Designing a minibinder against phosphoribosylglycinamide formyltransferase

The binder covered a surface of loops, short strands and helices on a protein from Actinomycetota annotated as phosphoribosylglycinamide formyltransferase. Tyrosine, leucine and methionine side chains lay there among histidines and charged residues. The 88-residue minibinder met them with its first two helices and nearby loops. All structures and changes in binding described here were computational predictions, not measurements.

Target sequence: MPHPIMFDDDDPYLIRVREIALALPEATEVVAHGRPTFRCGKMFANYGGGEKGTKVRHDQSILFIPDDSERQALEEDSRFFVPAYLGAYGWLGLLLDDATDWTEVAELLDASYRQIAPKRAIAELDTR

Starting binder sequence: MAEFERDPIAAMLLDLADALESGDVSPSEGDEDGMSGRFKSASDVYRAAIEALRELYDDYADDDSPDAVRLRARVQRLIDKLRARLAQ

Predicted structure:
């Protein structure tokens, strides 16, 4: 059986995430196992995920790879959570709501993208 | 469909672990589904996979259903084989 879809295309937070993520050079969206994933070959963001150590799902969240220099501070911020399984790979999640700072989201996704994207794509991003 | 198969990240983890164990994907080539893409060494990829697999095992430790029993057995076999690759 296919995985259940755990997102709505009309979700206003997903719409904003798509605008930010897909503006990055060579970025694509692949729905994997019922959730949107954003890739430049490799994955740099997921829309939605489960929280580590609980059965709690955060369907309106974004998972990303934080800068190592910011990791500890973000882990201490209640808007962020450690996602199940991806936490072992160094990922964090950000809860999205009406108070979300979308400039902050764009900065987090830019930083996540830069950790996995090829040098040519990063160079294109730098000329913008 | 078993409850663990409804978790997209668990499903991707199992796919990655199978590929690493079988040799279909080397840690140095990275995985095309992206979980391990930020790591620079094979050892780090194996350690992260083992850590994530132990987490998955623990999430279903108290579930006695046949699907959960099969999952824990599969996860344990993968952990053992990845540990062997890490030790090389």
């Amino acid at each position: 059986m296919p995985h259940p879809i755990m997102f709505d295309d009309d979700d206003p937070y997903l719409i904003r995430v798509r605008e930010i993520a897909l503006a990055l050079p060579e970025a694509t969206e692949v729905v994997a196992h019922g959730r949107p994933t954003f890739r430049c070959g490799k994955m740099f963001a997921n829309y939605g995920g489960g929280e580590k150590g609980t059965k709690v799902r955060h369907d309106q969240s974004i998972l990303f790879i934080p800068d190592d220099s910011e990791r500890q501070a973000l882990e201490e911020d209640s808007r962020f959570f450690v996602p199940a399984y991806l936490g072992a790979y160094g990922w964090l999640g950000l809860l999205l709501d009406d108070a979300t700072d979308w400039t902050e989201v764009a900065e987090l996704l830019d930083a996540s993208y830069r950790q996995i994207a090829p040098k040519r794509a990063i160079a294109e991003l730098d000329t913008r | 469909m078993a409850e663990f198969e409804r978790d997209p990240i668990a499903a991707m983890l199992l796919d990655l672990a199978d590929a690493l164990e079988s040799g279909d994907v080397s840690p140095s080539e990275g995985d095309e589904d992206g979980m391990s893409g930020r790591f620079k060494s094979a050892s780090d990829v194996y350690r992260a996979a083992i850590e994530a697999l132990r987490e998955l095992y623990d999430d279903y430790a108290d579930d006695d259903s046949p699907d959960a029993v099969r999952l824990r057995a599969r996860v344990q076999r993968l952990i053992d084989k990845l540990r062997a690759r890490l030790a090389q």

Each mutant was made from the working design, the best so far, and compared with it. Substitutions always refer to the binder.

1. E5Q removed the charge from a loop glutamate that had no steady contact with the target. It was predicted to be harmless but no better, and was not kept. The glutamine hydrogen-bonded to the backbone of target M1 and lay against target H3, peripheral contacts that apparently added little.

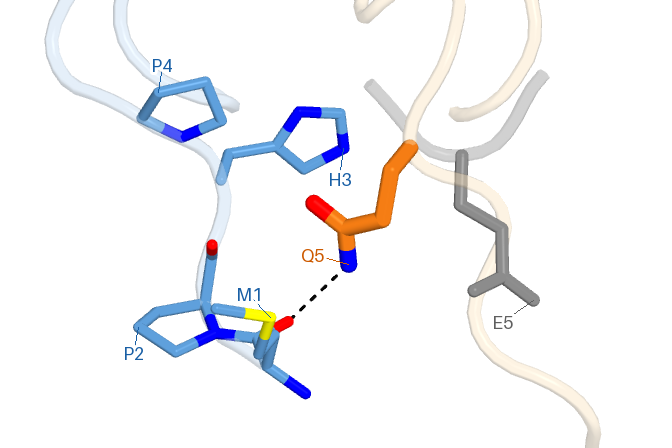
E5Q near target M1, P2, H3 and P4, with the old side chain in gray, the new one in orange and target residues in blue. Throughout, dashed lines are the polar contacts of just the one model drawn; only those that persist from model to model count as bonds in the text.

2. E5P+E55P replaced the same glutamate and one in helix 2, which touched target K52 and Y85 and hydrogen-bonded to the Y85 backbone. The pair was predicted to be severely damaging. The mutant could not be placed reliably on the target. Proline could have disrupted helix 2 and cannot make glutamate's hydrogen bond, but neither substitution was tested alone.

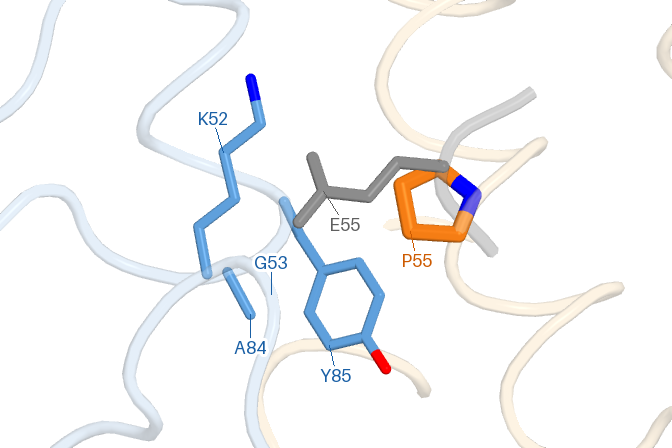
E55P with target K52, G53, A84 and Y85.

3. M1F+A52G changed the binder's first residue, which touched target M1, and a helix 2 alanine resting on target Y85. This mutant was predicted to be harmful. F1 found no steady partner, and G52 only grazed target Y85 and A88, although binder L13 and R38 gained contacts. Glycine may have weakened both packing and helix, but the cost could not be divided between the substitutions.

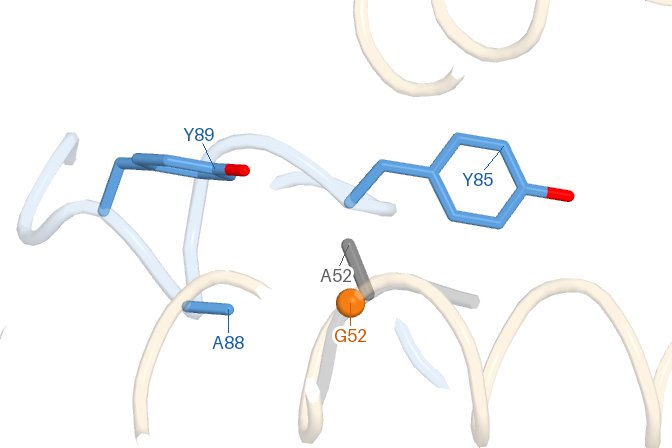
A52G with target Y85, A88 and Y89.

4. D33P altered a loop aspartate without a steady target contact. The proline was predicted to be tolerated, and the working design stayed unchanged. P33 merely brushed target R39, K42 and M43, so probably little was lost or gained.

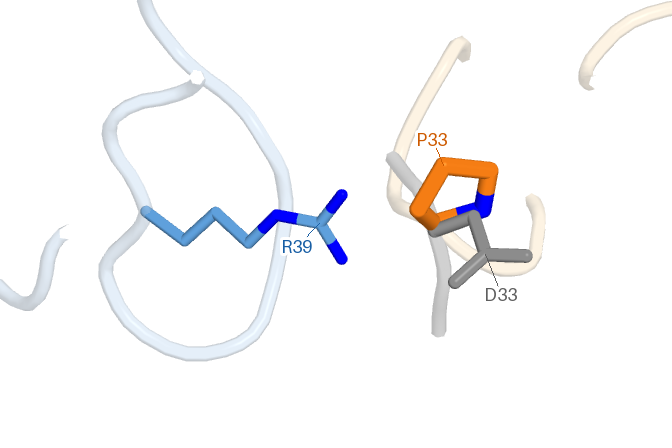
D33P beside target R39.

5. A49S added a hydroxyl to a helix 2 alanine that only just reached target Y89. It was predicted to be highly advantageous and entered the working design. S49 hydrogen-bonded to Y89, binder L13 came against the same tyrosine, and the backbone of binder M35 bonded to target W91. Serine probably gave the tyrosine a polar partner while adding little bulk, helping the surrounding residues settle.

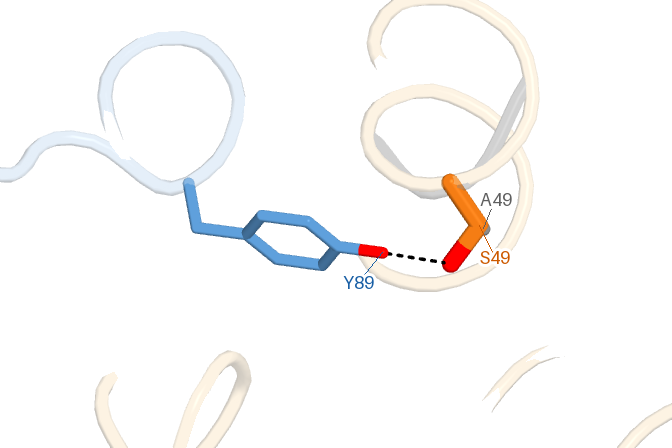
A49S beside target Y89.

6. A11S added a hydroxyl in helix 1, where alanine lay against target H33. Predicted to be harmless, with no gain, it was set aside. S11 kept that contact and hydrogen-bonded to target H3, while the two chains' first methionines parted. Again, a bond to the target's N-terminal segment seemed to be worth little.

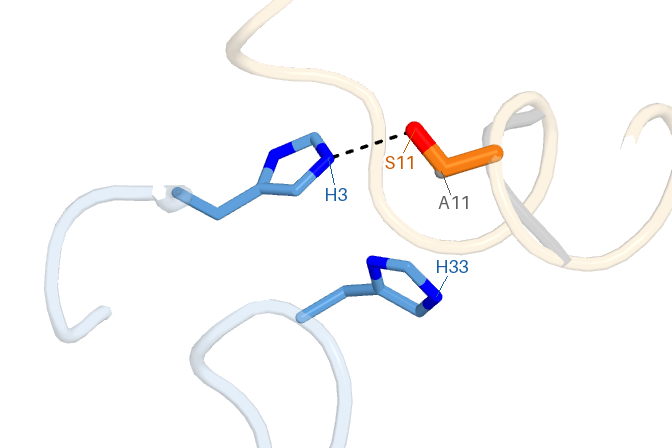
A11S with target H3 and H33.

7. A10L+S49A enlarged a helix 1 alanine touching target Y85 and removed the serine bonded to target Y89. The combination was predicted to be very harmful. L10 still touched Y85, but A49 hardly reached Y89, and binder R38 lost a hydrogen bond to the Y89 backbone. Given mutant 5, losing the serine probably explained much of this, leaving the leucine's effect unknown.

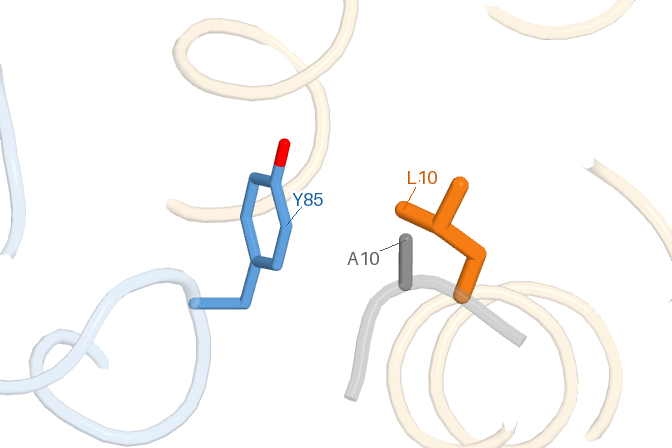
A10L beside target Y85.

8. A48V+E51K changed two helix 2 residues, an alanine against target Y89 and a glutamate against target A88. Together they were predicted to be damaging. V48 touched both target residues and K51 stayed on A88. Binder D33 gained a salt bridge to target R39, but binder M35, A52 and E55 lost their respective links to target W91, Y85 and A84. The branched valine may have displaced the helix, though it was not tested alone.

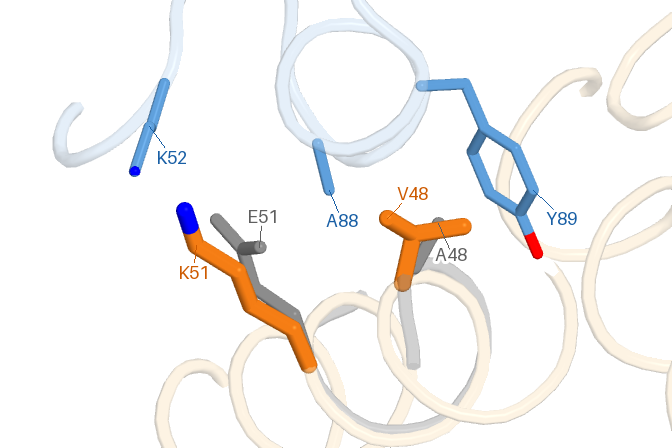
A48V+E51K with target K52, A88 and Y89.

9. D59L replaced a helix 2 aspartate that touched and hydrogen-bonded to target Y85. The change was predicted to be neutral and was not adopted. L59 lay against target T54 and K55 instead, while binder M35 reached Y85 and binder E51 formed a salt bridge with target K52. The aspartate's bond was apparently dispensable, or the new contacts offset its loss.

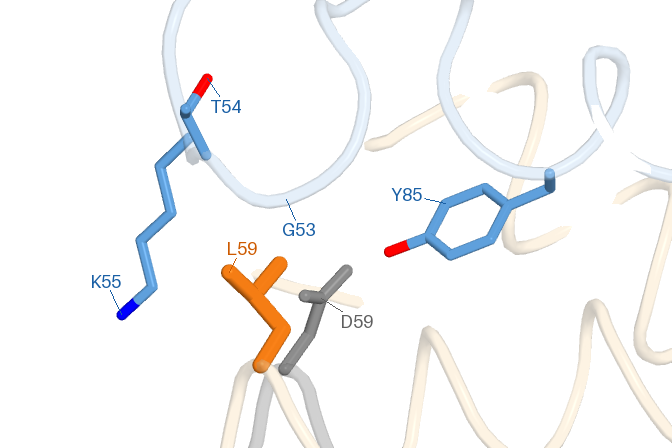
D59L with target G53, T54, K55 and Y85.

10. E29D+G37W changed two loop residues that both grazed target K42, with G37 also brushing target I116. The result was predicted to be harmful. D29 remained marginal and W37 lay on target Y89, but binder M35, S36 and R38 lost their respective links to target W91, Y89 and I65. A large ring in place of a flexible glycine may have reshaped the loop, though E29D could have contributed.

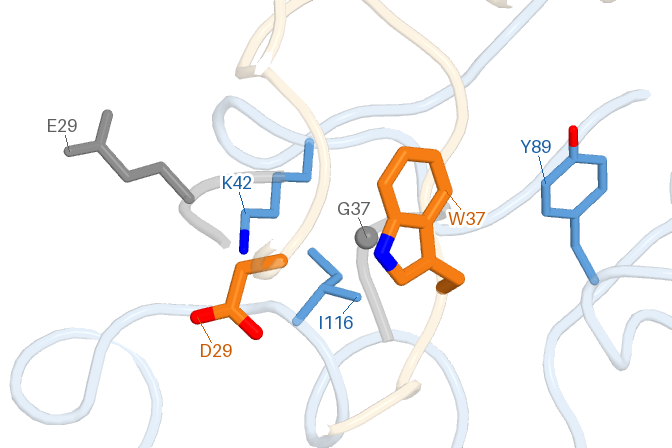
E29D+G37W with target K42, Y89 and I116.

11. A10F+R38F replaced the alanine on target Y85 and a loop arginine. That arginine touched target I65, formed a salt bridge with target D68 and bonded to the Y89 backbone, although it lay near the like charge of target R71. The two rings were predicted to be damaging. F10 stayed on Y85, and F38 touched target I65, Y89 and W91. Nonpolar packing may not have repaid the lost polar bonds, but F10 could also have been responsible, since contacts near the binder's N-terminus disappeared too.

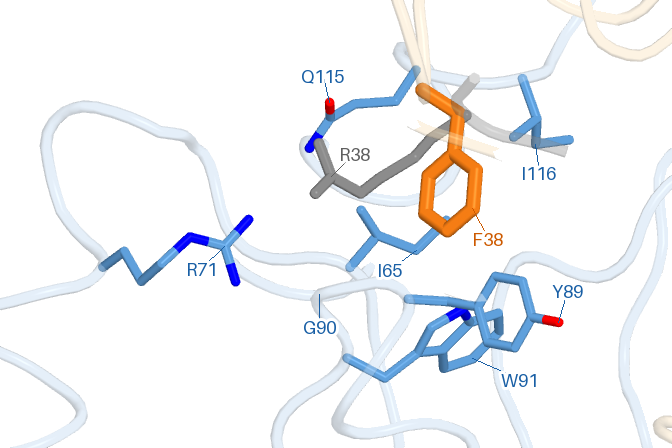
R38F with target I65, R71, Y89, G90, W91, Q115 and I116.

12. P8E replaced a helix 1 proline nestled against target M6, H33 and R35. It was predicted to be tolerated, without improvement, and was not retained. E8 kept only H33, and binder R38 lost its bond to target Y89. The backbones of binder S28 and D31 bonded to target K42, and binder D33 paired with target R39, so gains and losses may have cancelled.

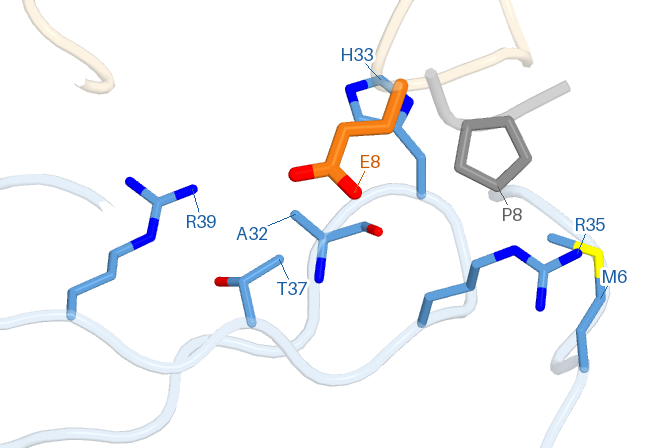
P8E with target M6, A32, H33, R35, T37 and R39.

13. D7V+E29N removed two loop charges, from residues in slight contact with target Y85 and K42 respectively. This pair was predicted to be harmful. V7 skimmed target H3, N29 had no steady partner, and the binder S28 backbone bonded to target K42. These small contact changes did not explain the result.

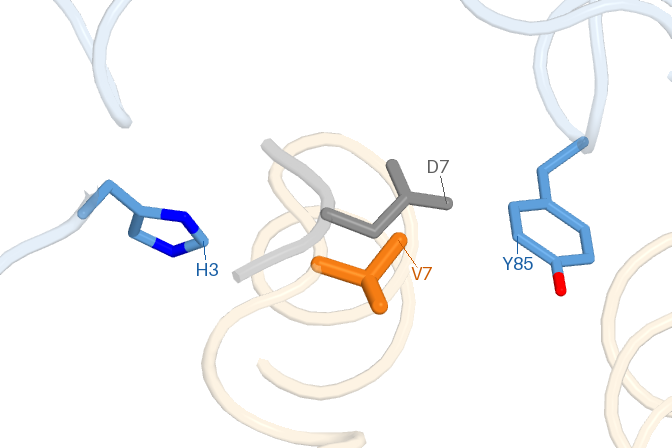
D7V with target H3 and Y85.

14. A10L+M35R changed the alanine on target Y85 and a loop methionine that lay against target L86 and Y89 and bonded through its backbone to target W91. The prediction was that this would be severely damaging. L10 had no steady contact, R35 of the binder only brushed target Q115, and binder L13 and S36 both left Y89. A charge probably suited the methionine's nonpolar site poorly, although A10L may have shared the blame.

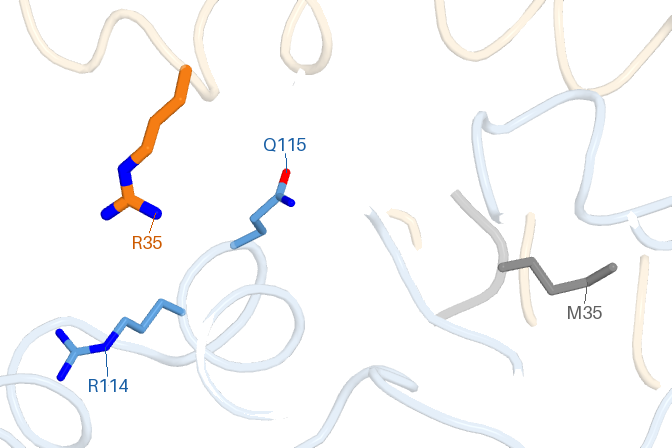
M35R near target R114 and Q115, with the old binder laid onto the new pose.

15. S36A+E51K changed a loop serine against target Y89 and the helix 2 glutamate against target A88. The pair was predicted to be helpful, and both joined the working design. A36 and K51 kept those partners. The backbones of binder S28 and D31 bonded to target K42, and binder D33 paired with target R39, while binder R38 lost its bond to Y89. Alanine may have suited the aromatic ring better, but neither substitution could take the credit: E51K had also been in the weaker mutant 8, and the same loop bonds had brought no net gain in mutant 12.

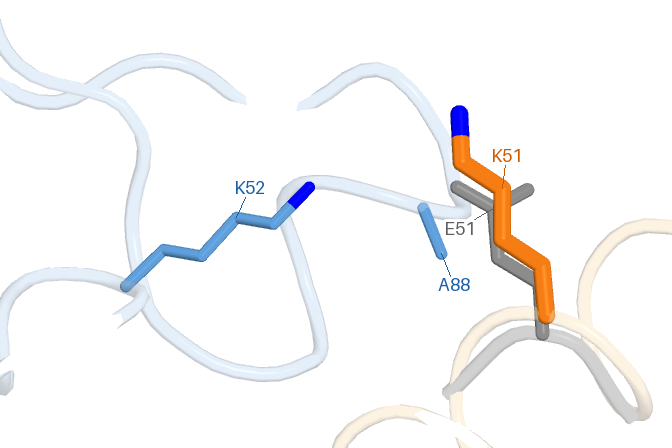
E51K with target K52 and A88.

16. A52F enlarged the helix 2 alanine that now touched both target Y85 and Y89. This substitution was predicted to be very harmful. F52 still touched both tyrosines, but binder I9 left Y85, binder P8 left target R35, and binder E3 lost a salt bridge to target K55. The ring was probably too large for the space and shifted helix 1.

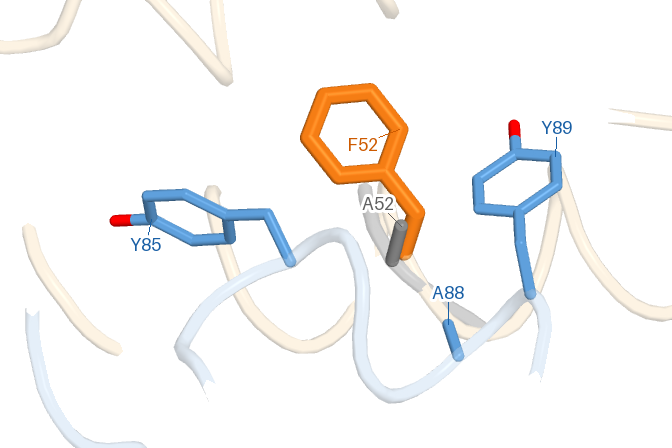
A52F with target Y85, A88 and Y89.

17. S49P replaced the serine hydrogen-bonded to target Y89. Proline was predicted to be highly damaging here. P49 touched the tyrosine without bonding to it, binder L13 lost Y89, and binder S28 and D31 released target K42. Like alanine, proline lacks the hydroxyl this site seemed to favor, and it may also have bent helix 2.

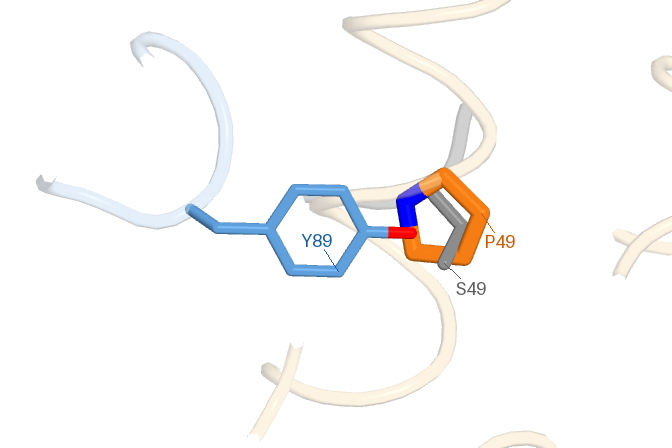
S49P beside target Y89.

18. G30A+D31F changed a loop glycine with no steady target contact and the aspartate whose backbone bonded to target K42. The mutant was predicted to be severely harmful. A30 remained without a partner and F31 lay against target Y89, while the loop lost its bonds to target K42 and R39. Either the stiffer backbone or the new ring could have rearranged the loop.

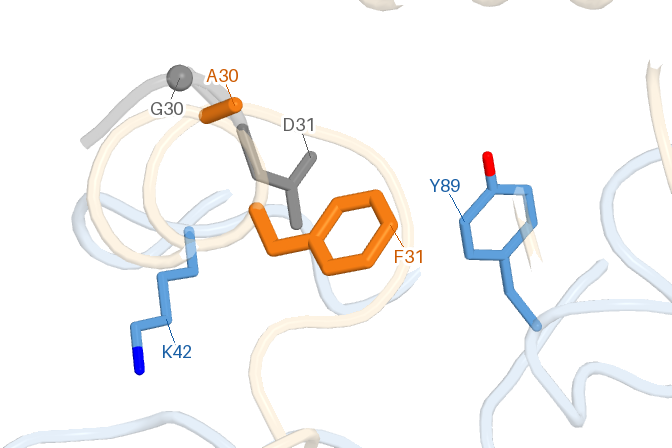
G30A+D31F with target K42 and Y89.

The best design was mutant 15, carrying S36A+A49S+E51K. It was predicted to bind far better than the starting design, and its interface was modelled with confidence.

Final binder sequence: MAEFERDPIAAMLLDLADALESGDVSPSEGDEDGMAGRFKSASDVYRASIKALRELYDDYADDDSPDAVRLRARVQRLIDKLRARLAQ

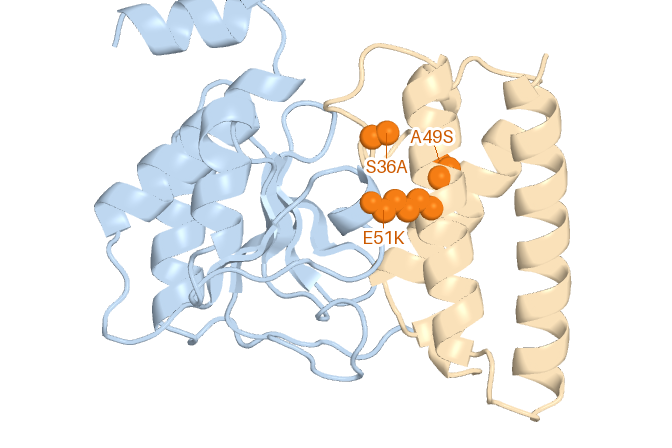
The final complex, with the target in pale blue, the binder in pale orange and side chains that differ from the start as orange spheres.

The predictions favored a close fit around target Y85 and Y89. Binder I9, A10, L13, A52 and L56 covered Y85, with E55 bonded to its backbone. Binder L13, L16, M35, A36, F39, A48 and A52 surrounded Y89. The clearest preferences were serine at binder position 49, as a hydrogen-bond partner for Y89, and a small side chain at 52, where alanine did far better than phenylalanine. Alanine at 36 and lysine at 51 were favored as a pair.

In the binder's loop, the predictions supported keeping nonpolar M35 against target L86 and Y89, R38 near target D68, and the residues reaching target K42 and R39, although that evidence came from double mutants. Binder positions 5, 8, 11, 33 and 59 each accepted a substitution without predicted benefit. The changes to avoid were proline in helix 2, loss of the hydroxyl at 49, and added bulk near the two tyrosines. Every mutant that placed a new aromatic ring on Y89 was predicted to bind worse.